How can a small protein grip a surface where greasy side chains lie among charged ones? It has to cover exposed phenylalanine, proline, leucine and methionine without leaving nearby polar groups stripped of water and short of partners. The target posing this problem is a glutathione-dependent peroxiredoxin, and the binder is an 87-residue miniprotein.

Target sequence, possibly one domain of the protein: MTIKAGDRVPDGTLTEFIETETAGCTLGPNAFQVADLVKGKKIALFAVPGAFTPTCSAKHLPGYVEQAAALRAKGIDEIWCVAVNDAFVMGAWGREQQAGGKVRMLADGSALWTTALGLELDLVQRGMGVRSQRYSALIDDGVVKQLNIEAPGKFEVSDAATMLAQA

Starting binder, the initial lead: GHYFDVGYFAFMSRLMKPDLFKAFREGKLKTEKDFREYFRKNGISEEDIDVFFVFFPVESYSPKELKEAMDHQEKLLKKFREWKKKQ

Co-folded model of the target and the binder:
């Protein structure tokens, strides 16, 4: 079953490469529970089939990085990029794209959270395992308010400009 | 460090060979149809071609955006190939 607007996001674990030690976080990969991350927050989430891939690197992530201030001015607390990659890969990609302080680069390395949403892309037979479809979601205190899922091979509805109009 | 998504780059290395980039610079690859015909001629399965467009929906790009994206992917693939040679 694929998640829809009005649903609460499932709990799960996402990891993030932390660049600067803080209370409760160590340098490098840290694990977070989604239920804790979403509590009391408005989140603009976009998901990509993989870090460093063409559209993700050329358009999807740069768009959200560019629009980060505008999204926050509309009341978005955090902007999340989610992919089925490990936290080291997501961290490296985020550094290349200068995402720090603007977009959280969250890794769903085992595809468990993505599969719980019903938004997986099965590439096992292509040697890439289970990946994510391309989509965006506006999440308010854990409840999906908007959900934009791309048709295969398209990039039309999950972009930052669309999220900004919906926020 | 450099952390490669090895599955993705191995897949794309097989599809996006240097002669694809040459054909693109020569103006031979402009539309999804052009890319599909190129891949078919190079023995790439329809399933792999479809996956390429999940990663790279070329029709969603202006000509300028497509050139920039192709240049970026070529750079990443060159880095990946150099890394492989050193292994």
């Amino acid at each position: 079953m694929t998640i829809k607007a009005g649903d609460r996001v499932p709990d799960g674990t996402l990891t993030e490469f932390i660049e600067t030690e803080t209370a409760g976080c160590t340098l490098g990969p840290n694990a977070f529970q989604v239920a804790d991350l979403v509590k009391g927050k408005k989140i603009a989430l976009f998901a990509v089939p993989g870090a460093f891939t063409p559209t993700c690197s050329a358009k999807h992530l740069p768009g959200y990085v560019e629009q980060a201030a505008a999204l926050r001015a509309k009341g978005i607390d955090e902007i999340w990029c989610v992919a089925v990659n490990d936290a080291f890969v997501m961290g490296a990609w985020g550094r290349e794209q200068q995402a720090g302080g603007k977009v959280r680069m969250l890794a769903d390395g085992s595809a468990l959270w993505t599969t719980a949403l019903g938004l997986e892309l099965d590439l096992v037979q292509r040697g890439m395992g289970v990946r994510s479809q391309r989509y965006s979601a506006l999440i308010d205190d854990g409840v999906v308010k908007q959900l934009n899922i791309e048709a295969p091979g398209k990039f039309e509805v999950s972009d930052a400009a669309t999220m900004l109009a919906q926020a | 460090g450099h952390y490669f998504d090895v599955g993705y780059f191995a897949f794309m290395s097989r599809l996006m060979k240097p002669d694809l980039f040459k054909a693109f610079r020569e103006g031979k690859l402009k539309t999804e149809k052009d890319f599909r015909e190129y891949f078919r001629k190079n023995g790439i399965s329809e399933e792999d071609i479809d996956v390429f467009f999940v990663f790279f929906p070329v029709e969603s790009y202006s000509p300028k955006e497509l050139k920039e994206a192709m240049d970026h992917q070529e750079k990443l693939l060159k880095k990946f190939r150099e890394w492989k040679k050193k292994q």

All structures and binding outcomes here are computational estimates, and none has been measured. Every mutation is in the binder.

What does D5L/F9L do, given that loop residue D5 hydrogen-bonds to the target's N85 and forms a salt bridge with its R131, while F9 in helix 1 rests on target F52?

Predicted binding is about the same, so the starting design stays. L5 gives up the polar links and leans on F52, while L9 finds no stable partner. One hydrophobic contact may be standing in for another.

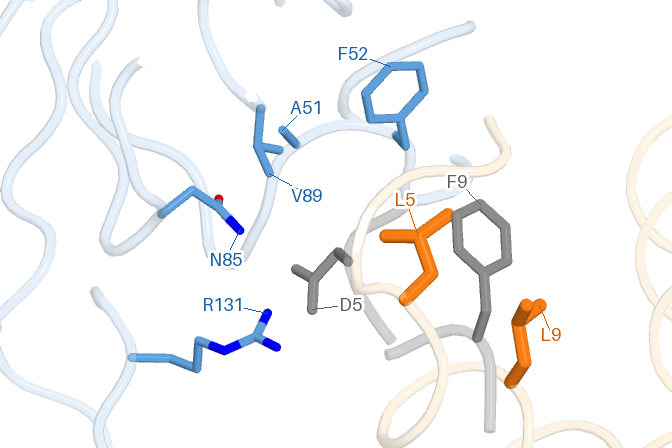
D5L/F9L near target F52, N85 and R131, with old side chains in gray, new ones in orange and target residues in blue. These views use one predicted model apiece and draw its polar contacts as dashes; the text goes by what most predictions agree on, which may be fewer bonds.

How does E65Q fare, when E65 in helix 5 forms a salt bridge with target K59?

It performs much like the current lead in silico and is not kept. Q65 only grazes K59, but binder S60 gains a hydrogen bond to that lysine, which may offset the lost charge pair.

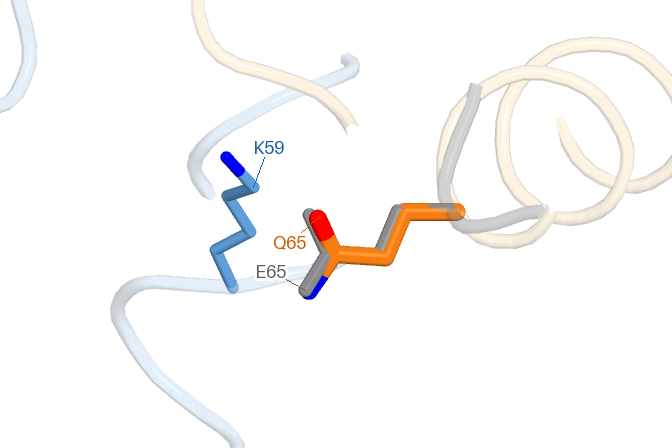
E65Q beside target K59.

What happens with G7L/V54S/S60F/Q73V? G7 skims target G127 and M128, and V54 lightly brushes the area around target P49. S60 bonds through its backbone to target K59, and Q73 lies against target P54 while hydrogen-bonding to the F52 backbone.

The variant is predicted to bind far worse and is dropped. No reliable complex emerges, so there are no new contacts to read. Crowding by the larger residues or loss of Q73's hydrogen bond could be responsible, but this step cannot separate them.

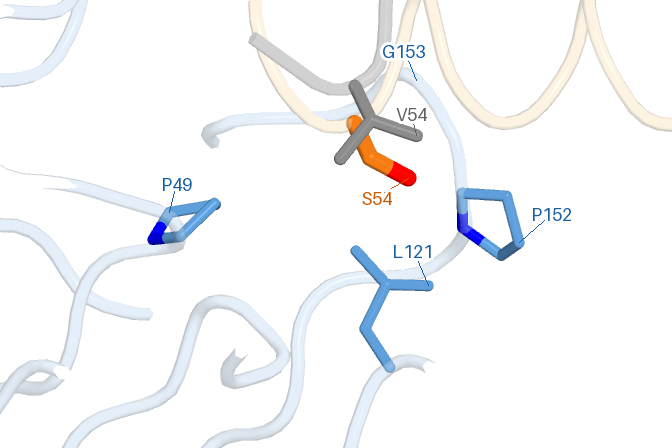
V54S near target P49, L121, P152 and G153.

What about D5E, which lengthens the acid that reaches target N85 and R131?

The prediction hardly moves, and D5 stays. E5 keeps the R131 salt bridge but lacks the N85 hydrogen bond, suggesting that this bond contributes little here.

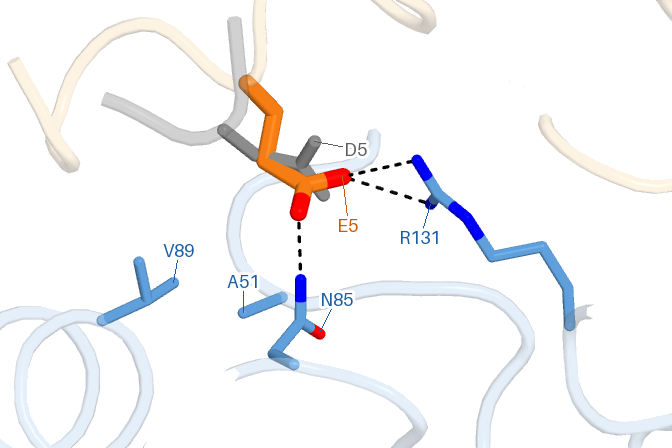
D5E near target N85 and R131.

How does F56Y affect the loop ring that sits against target P54?

It is an equally good predicted binder, near enough, and is not adopted. Y56 also rests on P54. Either aromatic face can cover a proline, and the hydroxyl finds no target partner.

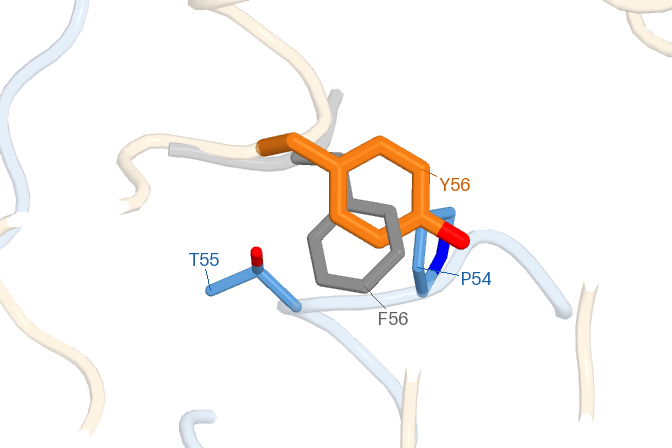
F56Y beside target P54 and T55.

What follows from F4M/Y61F? In the binder's loops, F4 only grazes target V89, while Y61 lies against target T55 and K59 and hydrogen-bonds to T55's side chain and backbone.

Computed binding is essentially unchanged, as is the current lead. M4 remains marginal, and F61 contacts T55, A58 and K59 without hydrogen bonds. The hydroxyl seems dispensable, perhaps because its bonds merely replace ones to water.

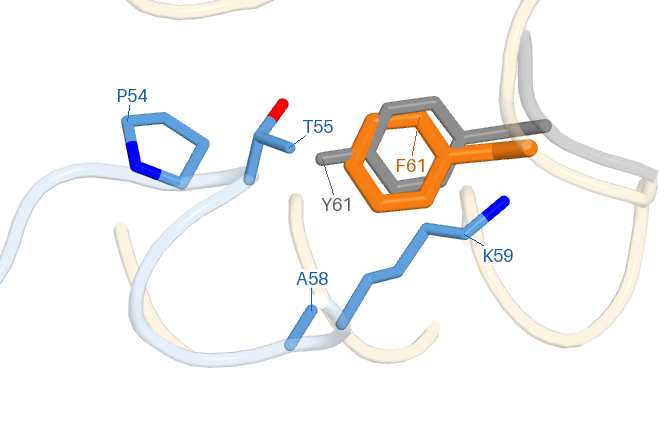
Y61F near target T55, A58 and K59.

Where does Y3Q/P57L/Y61L/L76F take the design? Y3 covers target F88, V89 and A92, and loop residue P57 meets target T55, G153 and K154. Y61 engages target T55 and K59, and L76 in helix 5 touches target F52.

This variant outperforms by a wide margin in silico and becomes the current lead. Q3 keeps the tyrosine's partners, L61 retains only K59, and F76 reaches E96 as well as F52. L57 adds contacts with R134 and F155 and a backbone hydrogen bond to T55. Unlike proline, leucine has a backbone NH to donate, a plausible source of the gain, though no mutation is tested alone.

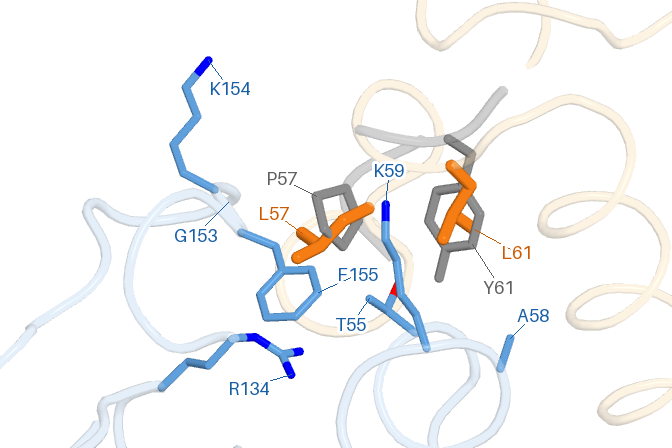
P57L/Y61L among target T55, K59, R134, G153, K154 and F155.

What is the effect of F11V/E65I, where F11 in helix 1 rests on target M128 and E65 both lies along target K59 and pairs with its charge?

The result is a much poorer predicted binder, with no trustworthy pose, and it is discarded. Valine may be too short to cover M128, and both replacements are beta-branched, which helices disfavor. Charge loss alone is a doubtful explanation, since E65Q is tolerated in the starting design.

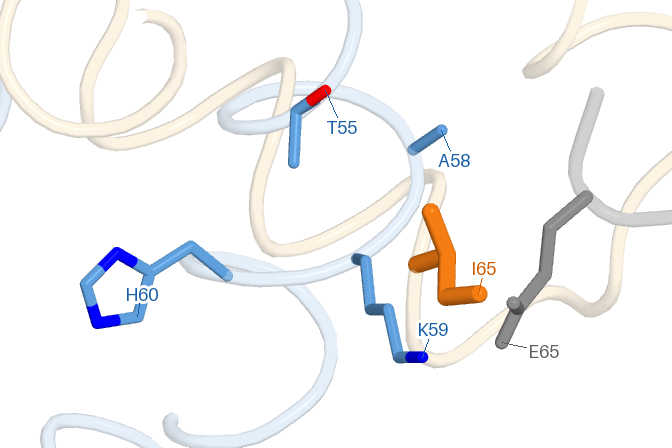
E65I, overlaid on the earlier design's pose, near target T55, A58 and K59.

What if L61Y/F76L restores the original residues where L61 touches target K59 and F76 touches target F52 and E96?

The two designs are about level in silico, so L61 and F76 stay. Y61 recovers its hydrogen bonds to T55, and L76 still reaches F52. The earlier large gain therefore probably comes from Y3Q, P57L or both.

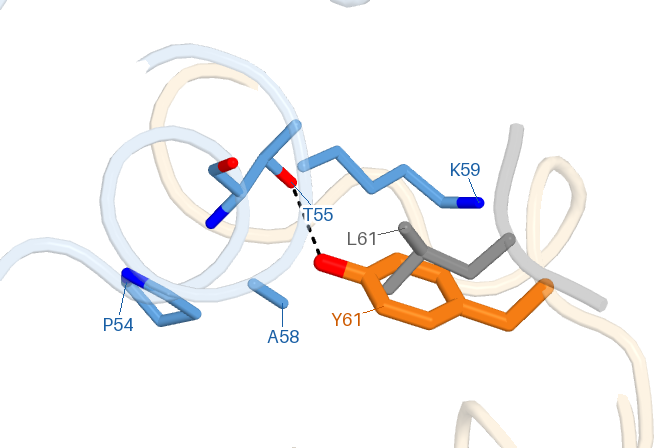
L61Y near target T55, A58 and K59.

How does E68K play out, reversing the charge of a helix 5 residue that scarcely reaches target A58?

It is predicted to bind better and is carried forward. K68 now settles against A58. No salt bridge appears, so the benefit may come from lysine's longer hydrocarbon stem, or from a broader electrostatic effect.

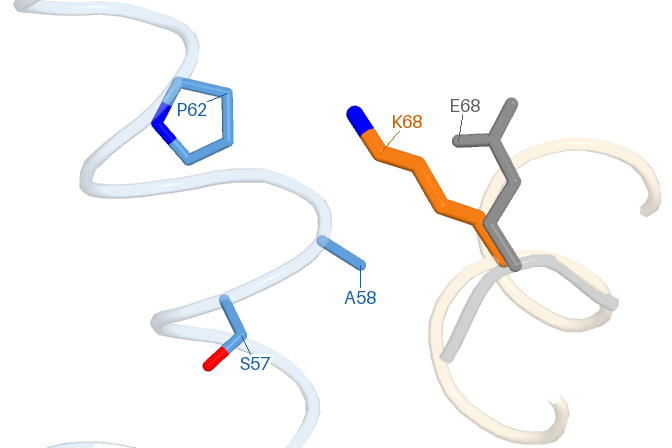
E68K near target S57, A58 and P62.

What comes of F9H/F55L/A69I/F76M? F9 and F76 both contact target F52, F76 also meets target E96, and A69 touches target P54. F55, in helix 4, spans target P49, T53, L123 and M128.

The variant badly underperforms in silico and is set aside. H9 keeps F52 and I69 adds A58, but L55 loses T53 and L123, while M76 makes no lasting contact. Binder H72 also leaves F52. Thinner coverage of the hydrophobic surface is a likely cause, although no single mutation can be blamed.

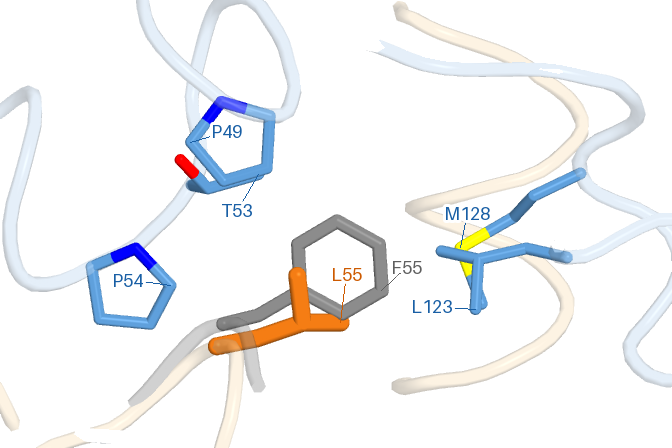
F55L among target P49, T53, L123 and M128.

And F4L, at the loop position that only brushes target V89?

It is predicted to bind worse, so F4 stays. L4 is just as peripheral, and the contacts do not explain the decline. Methionine is tolerated here alongside Y61F in the starting design, so a strict need for a ring is not established.

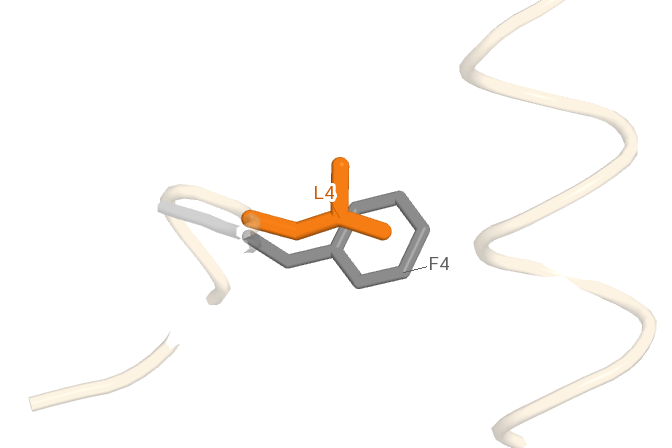
F4L, with no target residue close enough to be drawn.

What does L57N/K68R bring? L57 bonds through its backbone to target T55 and contacts T55, R134, G153 and F155, while K68 rests on target A58.

This is a better predicted binder, and it takes over as the current lead. N57 preserves the backbone bond and adds hydrogen bonds to T55, R134 and the G153 backbone. R68 hydrogen-bonds to the A58 backbone, and binder S60 now engages target F155. Both new side chains appear to satisfy polar groups while still fitting closely, so the credit cannot be divided.

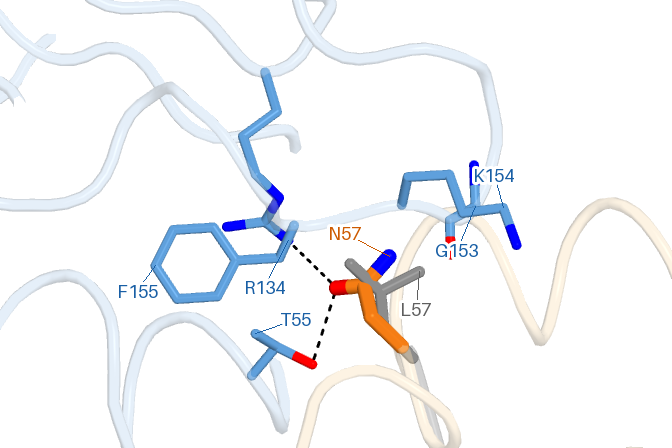
L57N among target T55, R134, G153, K154 and F155.

How does F56K/N57Q compare, given that F56 covers target P54 and N57 hydrogen-bonds to target T55, R134 and G153?

Predicted binding is far worse, and neither mutation is kept. K56 still touches P54, and Q57 holds most of asparagine's contacts but loses the G153 backbone bond. A flexible, charged lysine may cover proline poorly, and glutamine may be too long for this niche. Either or both could account for the drop.

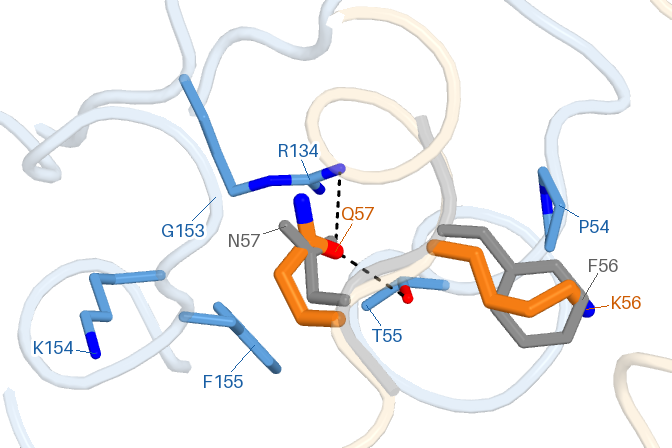
F56K/N57Q near target P54, T55, R134 and G153.

What results from D5N/E65D, where D5 links to target N85 and R131, and E65 pairs with target K59?

The variant underperforms in silico and is passed over. N5 hydrogen-bonds to R131 and the A51 backbone, giving up the salt bridge and N85. D65 keeps its salt bridge, but binder S60 loses its backbone bond to K59. Because the starting design tolerates an uncharged residue at position 5, the shorter, less helix-friendly D65 is a reasonable suspect, though unproven.

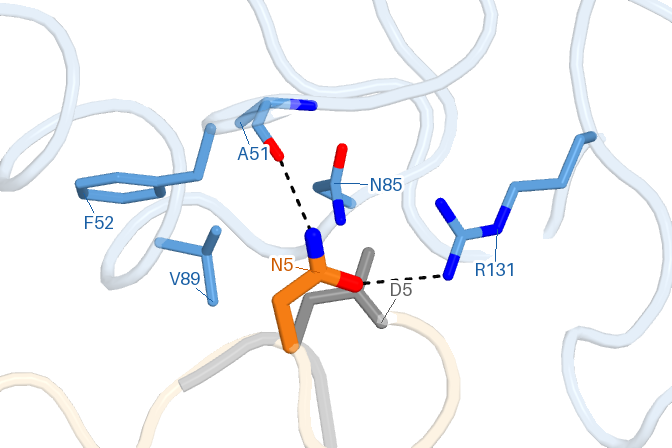
D5N near target A51, N85 and R131.

Which design is best overall? It is the one reached with L57N/K68R, which differs from the start by Y3Q/P57N/Y61L/E68R/L76F. It is predicted to bind far better than the start, with a confidently modelled interface.

Its sequence is: GHQFDVGYFAFMSRLMKPDLFKAFREGKLKTEKDFREYFRKNGISEEDIDVFFVFFNVESLSPKELKRAMDHQEKFLKKFREWKKKQ

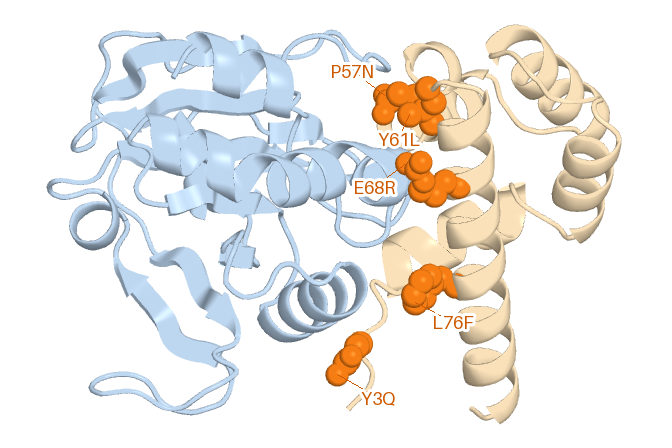
The final complex, with the target in pale blue, the binder in pale orange and side chains that differ from the start as orange spheres.

What does this target want from a binder? The predictions favor a hydrophobic center: binder F55 over target P49, T53, L123 and M128, binder F11 on M128, an aromatic residue at 56 on P54, and phenylalanine or leucine at 76 on F52. At the polar rim, they favor asparagine at 57, whose backbone and short amide engage target T55, R134 and G153, and a long basic side chain at 68 against target A58. Binder Q73 bonds to the target's F52 backbone, and acids at 5, 47, 48 and 65 meet target R131, R126 and K59, though the charges at 5 and 65 are dispensable in the starting design. Position 61 accepts tyrosine, phenylalanine or leucine.

The predictions disfavor leucine at 4. They also caution against proline at 57, smaller residues at 11 or 55, lysine at 56 with glutamine at 57, and isoleucine or aspartate at 65. These cautions, like the preference for N57, rest on combined mutations and are less certain.